# Fitting a minibinder to a DUF4157 protein

How can a small helical binder cover exposed aromatic rings while also satisfying the charged and polar groups around them? That is the problem posed by this site on a DUF4157 domain-containing protein from Planctomycetota.

Target sequence: MHSRISQRAWTLWLLTWAAPWSLVGAMFGLLGLATGGGAQRTGRVLEFWGGVPAWILGKMPIAGGASAITLGHVVLARSRPLLDQTRSHEAIHVAQYELLGPFFIPAYLGYSLWLWCVGLDPYFDNPFEKEAYGVSETRAPHQH

Starting binder sequence: QLRLEDDPNYQRALRYEREGDDMPVEEYERMIAAQPEGLEFARERGASPEMYERYREEKEGFAAFDRAMLAVRRRQAAAQ

The two are predicted to dock like this:
């Protein structure tokens, strides 16, 4: 049952399922290329670095800016070294988009809101980020 | 400092510099300076010990590379 046609059809489904966010990512990626950045492909993922999106990532109010972000099958990074250093982490997010499709972002934000409402951390306690870091530990009662 | 050729981060930084994928020196300095605040942020927000260690390892790895990039840029500037 596993023909090359079935594999191509499955890949096309995954690309289509995550496509709304991939299109948003590609728009930022093209803006990056137009403003001095670069691009490459790793498997079915398009990777971009530099340009205006890199500047935006650096301005994000999280610990000196964001290093990279995943939108569907697109990864945007501040620099090529940071892209290489974060690839494994962002690949986990790509898989999460492949599972949940357009609903990944709403699910992520819904978890973040719920965690905040119950006194937990919207990022560090978020199950999507725990998976990306390879953490299985639930919040410990003696945190500092 | 002793043997820059033996530093894997310095060798990687030389490759990226040759390939033309540069950020301004000021941006590397800003990222290095922000790293301690990021770790304190994770500690204060109550990241679990396992999460904090993974986050710390990642951020320290980034900072080590950023310092290597600064070393490459300083040698390049001194040659001009």
């Amino acid at each position: 049952m596993h023909s090359r046609i079935s594999q191509r059809a499955w890949t096309l489904w995954l690309l289509t399922w995550a496509a709304p966010w991939s299109l948003v990512g590609a728009m930022f990626g093209l803006l990056g290329l137009a403003t001095g950045g670069g691009a490459q492909r790793t498997g079915r993922v398009l990777e971009f670095w530099g340009g205006v999106p890199a500047w935006i990532l650096g301005k994000m109010p999280i610990a000196g800016g964001a290093s990279a972000i995943t939108l569907g099958h697109v990864v945007l990074a501040r620099s090529r070294p940071l892209l290489d250093q974060t690839r494994s982490h962002e690949a986990i997010h790509v898989a999460q988009y492949e599972l949940l499709g357009p609903f990944f972002i709403p699910a992520y934000l819904g978890y973040s809101l719920w965690l905040w409402c119950v006194g937990l951390d919207p990022y560090f306690d978020n199950p999507f980020e725990k998976e990306a870091y390879g953490v299985s530990e639930t919040r410990a009662p003696h945190q500092h | 400092q002793l043997r820059l050729e033996d530093d894997p981060n310095y060798q990687r930084a030389l490759r990226y510099e040759r390939e033309g994928d540069d950020m301004p020196v000021e941006e590397y300095e800003r990222m290095i300076a922000a790293q301690p605040e990021g770790l304190e942020f994770a500690r204060e927000r109550g990241a679990s010990p396992e999460m904090y260690e993974r986050y710390r390892e990642e951020k320290e790895g980034f900072a080590a590379f950023d310092r290597a990039m600064l070393a490459v840029r300083r040698r390049q500037a001194a040659a001009q």

Every structure and outcome here comes from computational prediction, not from experiment. Each variant is made from the best design so far and compared with it. Substitutions are always in the binder, and the residues they are said to contact belong to the target.

## E19→W/M23→Y/G46→S/F62→T

Problem: Binder E19 in helix 2 forms a salt bridge with target R80, loop residue M23 rests on R78 and S79, and F62 in helix 4 covers L82, Q85 and T86. Loop residue G46 has no steady partner. What does replacing all four do?

Solution: Predicted affinity decreases. The binder sits differently, with W19 against target A91, Y23 against T42 and R87, and T62 making only glancing contacts. Losing the salt bridge and ring may unseat the original arrangement.

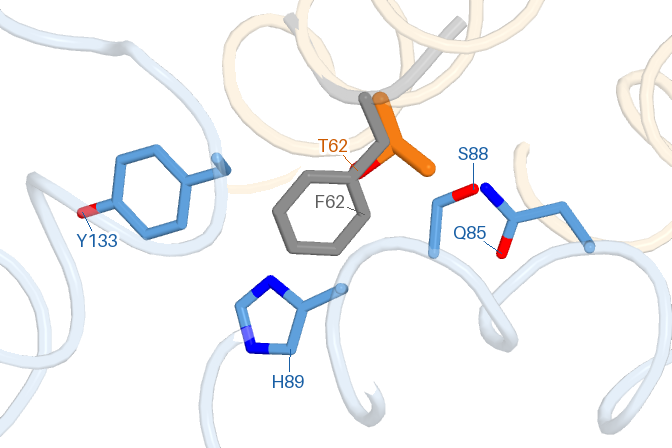
F62→T near target Q85, S88, H89 and Y133, with the old binder overlaid on the new pose (old side chain gray, new orange, target blue). Each close-up shows one of several predicted models, with close polar atoms joined by dashes; only those that persist from model to model count as bonds in the text.

## A34→D/Q35→E/F41→R/F65→L

Problem: In helix 3, binder A34 grazes target G64, Q35 has no steady partner, and F41 lies against F124. F65 in helix 4 meets P81 and Q85. How does this variant fare?

Solution: It comes out ahead in the prediction and is carried forward. Binder D34 settles against G64, R41 brushes A63, and L65 keeps both partners. The backbone of binder G61 gains a hydrogen bond to target Q85, perhaps because leucine allows a closer approach, though no substitution is isolated here.

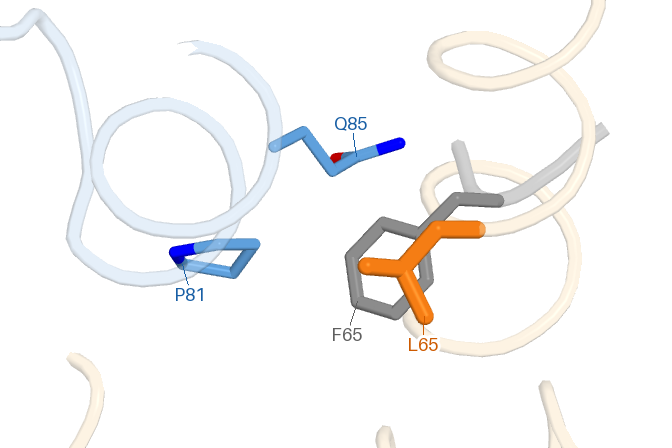
F65→L beside target P81 and Q85.

## M31→S

Problem: Binder M31 in helix 3 leans on target R78. What happens with a small polar side chain?

Solution: Computed binding is about the same, and methionine stays. S31 only skims R78 and L82, while binder Y28 gains contact with target S79. Such adjustments may offset the lost packing.

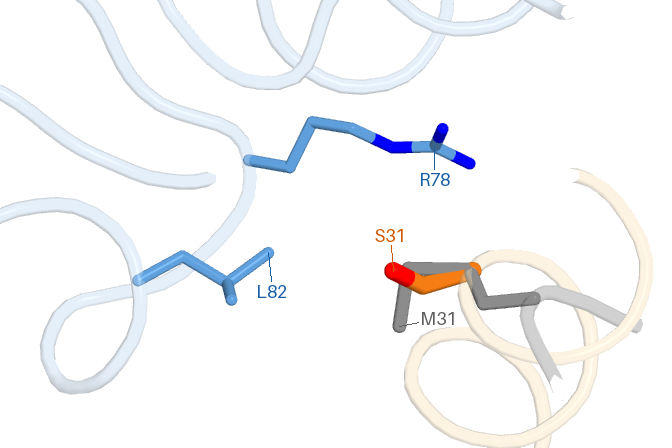
M31→S beside target R78 and L82.

## L65→F

Problem: Binder L65 sits against target P81 and Q85. What does restoring phenylalanine do?

Solution: The modelled interaction gets weaker. The ring reaches the same partners, but binder G61 loses its hydrogen bond to Q85. This reversal isolates a benefit of leucine, which probably fits the space better.

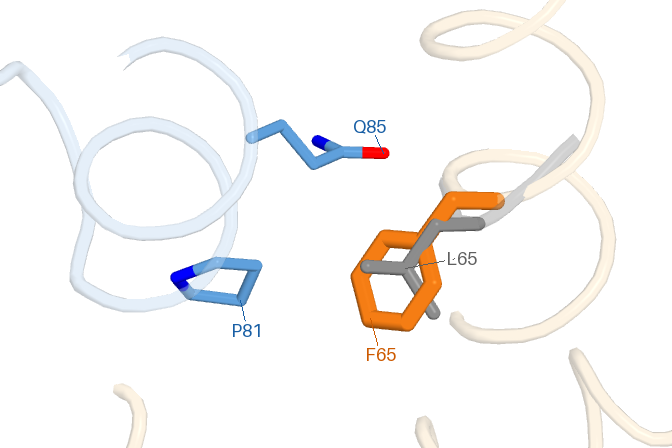
L65→F beside target P81 and Q85.

## E19→D/E27→Y/R45→Y/F62→L

Problem: Binder E19 forms a salt bridge with target R80, as do helix 3 residues E27 with R78 and R45 with D121. R45 also touches F124, and F62 covers S67, L82, Q85 and T86. Which way does the prediction move?

Solution: Predicted affinity decreases sharply. D19 keeps its salt bridge, but neither tyrosine can form one, and L62 no longer reaches S67. Lost charge pairing and reduced packing probably add up.

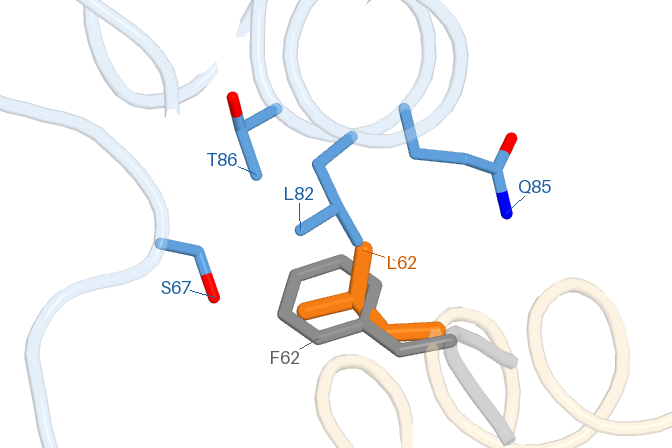
F62→L among target S67, L82, Q85 and T86.

## R30→K

Problem: Binder R30 in helix 3 lies near the like charge of target R78. Does lysine make a difference?

Solution: Predicted affinity hardly moves, so arginine is retained. K30 lightly touches G64, and binder S48 loses a hydrogen bond to target E137. Either positive side chain seems acceptable here.

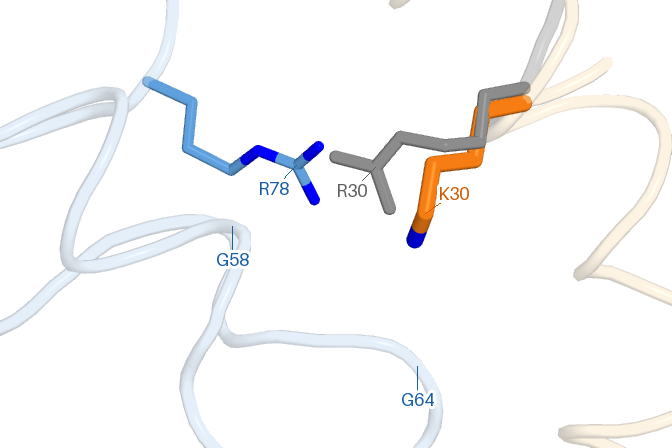
R30→K near target G58, G64 and R78.

## R30→Y/P49→K/E50→R/F62→I

Problem: In helix 4, binder P49 grazes target E137, while E50 touches V135 and hydrogen-bonds to the backbone of S136 and E137, near the latter's negative charge. R30 neighbors R78, and F62 covers the L82 patch. What follows from these substitutions?

Solution: Computed binding goes down. R50 keeps only V135, K49 has no steady partner, and Y30 and I62 make faint contacts. Lost backbone bonds and aromatic packing plausibly outweigh any relief of repulsion.

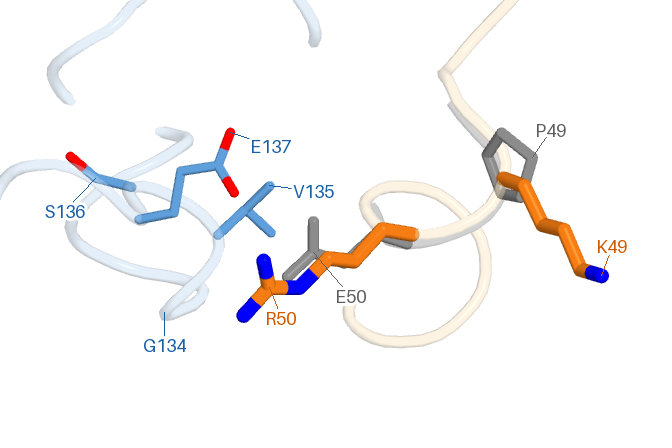
E50→R/P49→K beside target G134, V135, S136 and E137.

## R15→Y/R30→E/R41→Y/L65→K

Problem: Binder R15 in helix 2 skims target D84, R30 is near R78, R41 brushes A63, and L65 rests on P81 and Q85. How does the complex respond?

Solution: The set is predicted to destabilize it greatly. Y15 grazes R80, E30 pairs with target K59, Y41 meets A63 and F124, and K65 hydrogen-bonds to Q85, while binder G61 loses its own bond there. With these gains, the contacts explain the drop poorly; partly burying lysine's charge may contribute.

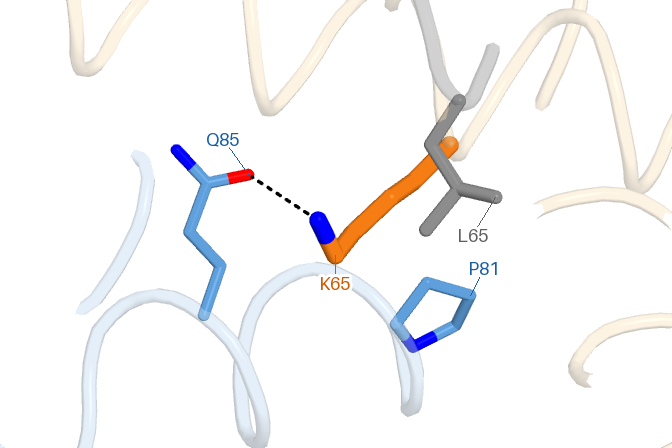
L65→K beside target P81 and Q85.

## G46→S

Problem: The backbone of binder loop residue G46 now hydrogen-bonds to target R139. What does adding a side chain do?

Solution: The prediction is roughly level, and glycine stays. S46 gives up that bond and touches target F124, while binder A47 trades F124 for a backbone bond to target D125. The exchanges appear to cancel.

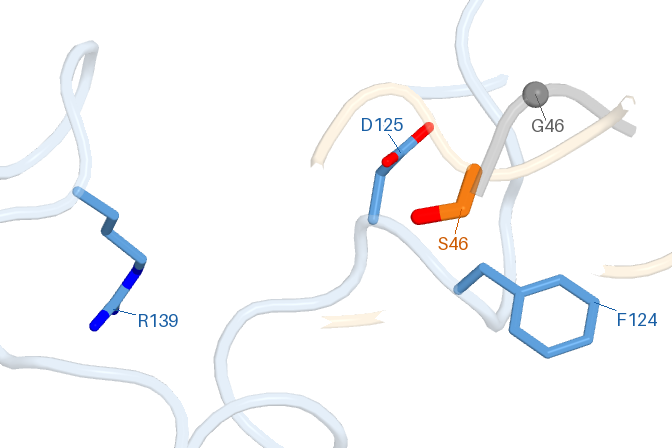
G46→S near target F124, D125 and R139.

## R15→M/R45→K/E50→G/R54→E

Problem: Binder R15 grazes target D84, R45 pairs with D121 and touches F124, E50 holds the V135 to E137 loop, and R54 in helix 4 lies on Y133 and V135. What is the combined effect?

Solution: The modelled interaction gets much weaker. M15 has no steady contact, K45 loses the salt bridge and F124, G50 loses the hydrogen bonds, and E54 keeps only Y133. Loosening several neighboring attachments is the likely cause.

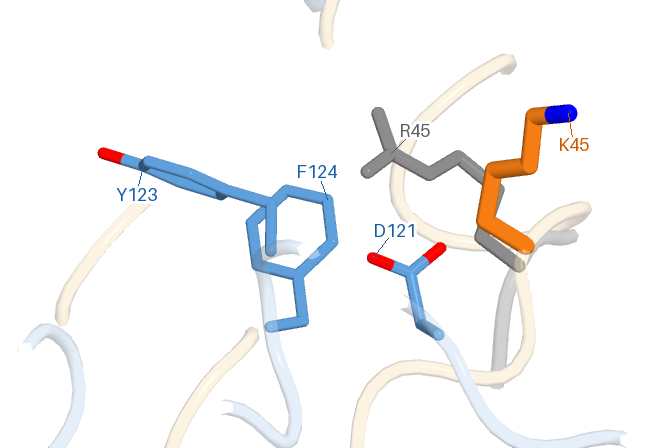
R45→K beside target D121, Y123 and F124.

## M31→Y

Problem: Binder M31 rests against target R78. How does an aromatic ring compare?

Solution: It comes out behind in the prediction. Y31 still meets R78, but binder E27 loses its salt bridge there, and binder D34 leaves target G64. Since serine is tolerated, the ring's bulk may be disturbing its neighbors.

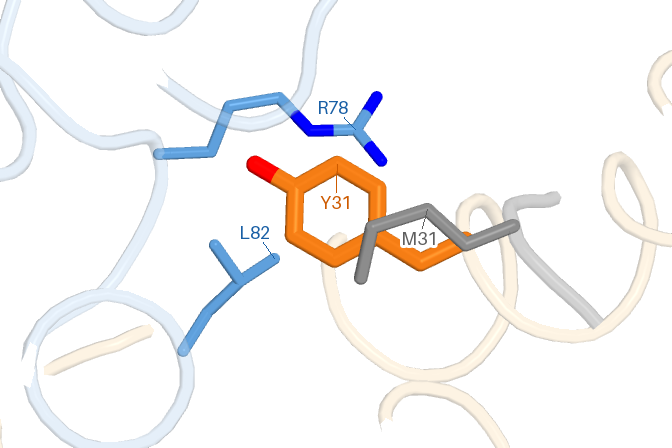
M31→Y beside target R78 and L82.

## R30→E

Problem: Binder R30 and target R78 are close and both positive. What does reversing the binder residue's charge do?

Solution: Predicted affinity decreases. E30 only brushes target K59 and R78, forming no salt bridge. The contacts offer no clear explanation, though glutamate may be unfavorable between the binder's acidic E27 and D34.

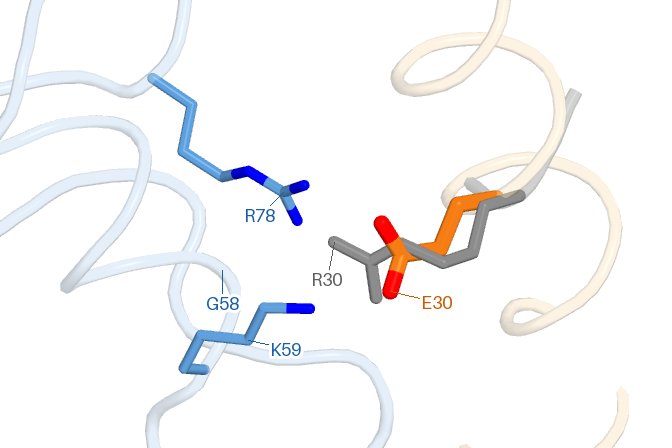
R30→E near target G58, K59 and R78.

## P36→L

Problem: Binder P36 in helix 3 has no steady contact with the target. Does leucine change anything?

Solution: Computed binding goes up, and this becomes the best design so far. L36 also lacks a target partner, but binder D34 takes over from E27 in pairing with target R78. Binder R12 gains a hydrogen bond to Q85, and M31 reaches S79. Proline lacks the amide hydrogen used in helical bonding, so replacing it may let the helix settle differently.

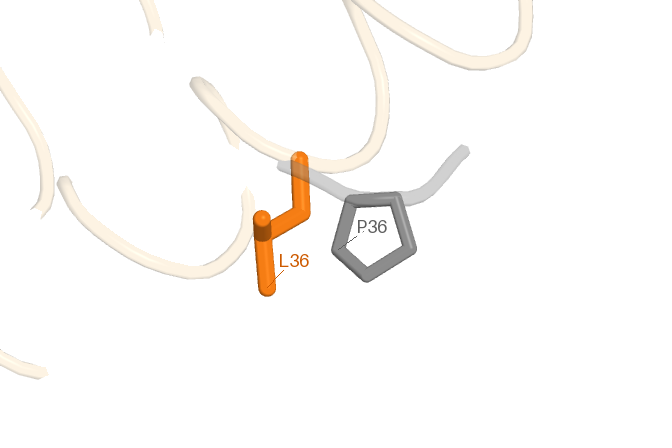
P36→L, with no target residue close enough to draw.

## Y16→A/K59→R/L65→M/D66→E

Problem: Binder Y16 in helix 2 lies across target R80 and P81 and hydrogen-bonds to D84. In helix 4, binder K59 bonds to S67, L65 meets P81 and Q85, and D66 grazes L82. Where does this variant land?

Solution: It falls far behind in the prediction. R59 and M65 keep their partners and E66 presses on L82, but A16 retains only P81. Hydrogen bonds to target Q85 and H89 also disappear. Removing the tyrosine is a plausible cause, though it is not tested alone.

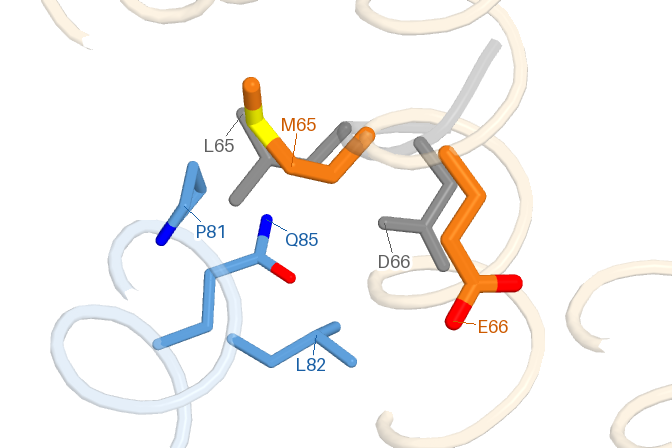
L65→M/D66→E beside target P81, L82 and Q85.

## V25→E

Problem: Binder V25 in helix 3 has no steady target partner. What does a negative charge do here?

Solution: Computed binding is essentially unchanged, and valine stays. E25 makes no lasting contact either, so it is probably too remote to matter.

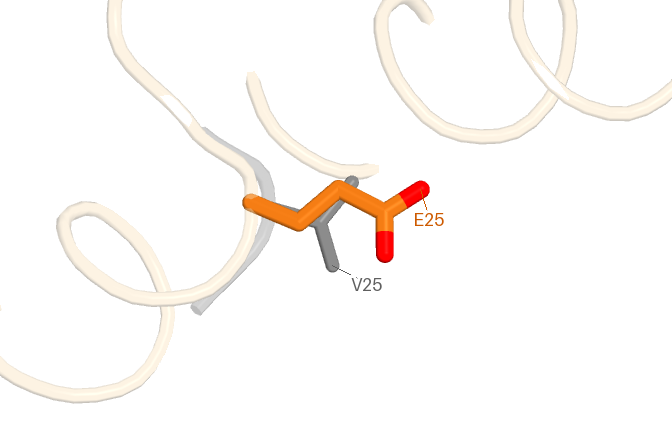
V25→E, with no target residue close enough to draw.

## E19→Q/M31→Q/A47→L/M51→Q

Problem: Binder E19 pairs with target R80, M31 touches R78 and S79, and loop residue A47 meets F124. M51 in helix 4 nestles among F124, K130, Y133 and V135. What do three glutamines and a leucine do?

Solution: They are predicted to destabilize the complex severely. The binder cannot be placed reliably, so its new contacts are unknown. A neutralized salt bridge, crowding at F124 and a polar amide in a largely nonpolar hollow could each contribute.

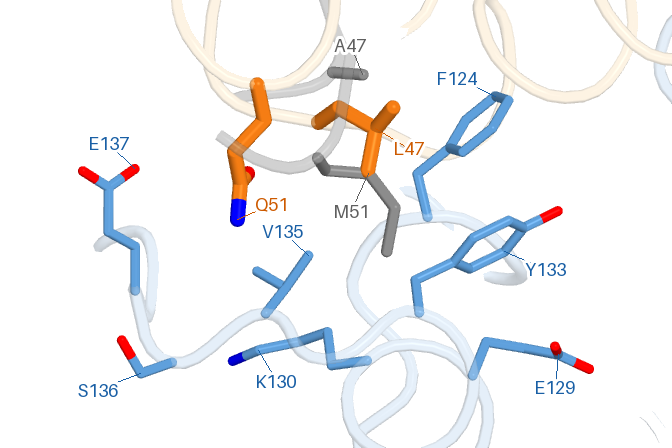
M51→Q/A47→L overlaid on the earlier design's pose, near target F124, E129, K130, Y133 and V135 to E137.

## What this target wants from a binder

The best design overall carries A34→D/Q35→E/P36→L/F41→R/F65→L. Its predicted affinity is far above that of the start, and its interface is modelled with confidence.

Final binder sequence: QLRLEDDPNYQRALRYEREGDDMPVEEYERMIADELEGLERARERGASPEMYERYREEKEGFAALDRAMLAVRRRQAAAQ

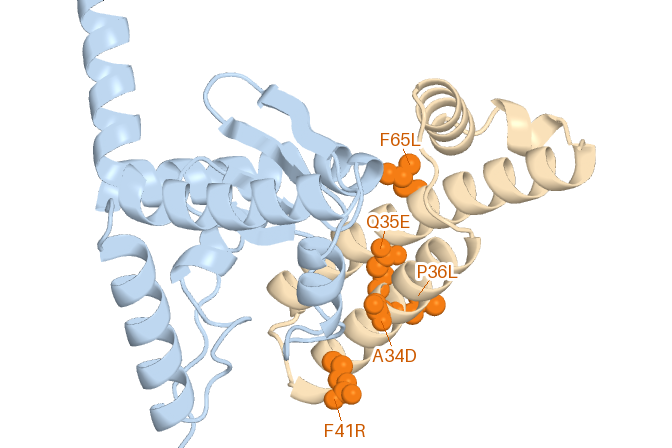
The final complex, with the target pale blue, the binder pale orange and side chains that differ from the start as orange spheres.

The predictions favor a binder that covers two patches. Along target R80 to T86, they favor leucine over phenylalanine at binder position 65, alongside aromatic Y16 and F62. Around target F124 and Y133, they favor small A47 and nonpolar M51 on the binder. Polar links border both patches: binder E19 and D34 pair with target R80 and R78, binder R45 pairs with target D121, and binder E50 and R54 hydrogen-bond to the target backbone. Apart from position 65, these preferences are inferred from contacts and grouped substitutions.

In binder helix 3, single substitutions show that the predictions favor leucine over proline at 36, arginine or lysine over glutamate at 30, and methionine or serine over tyrosine at 31. They argue against shrinking the aromatic residues at 16 and 62, removing several polar links together, or reversing a charge merely because a like charge lies nearby.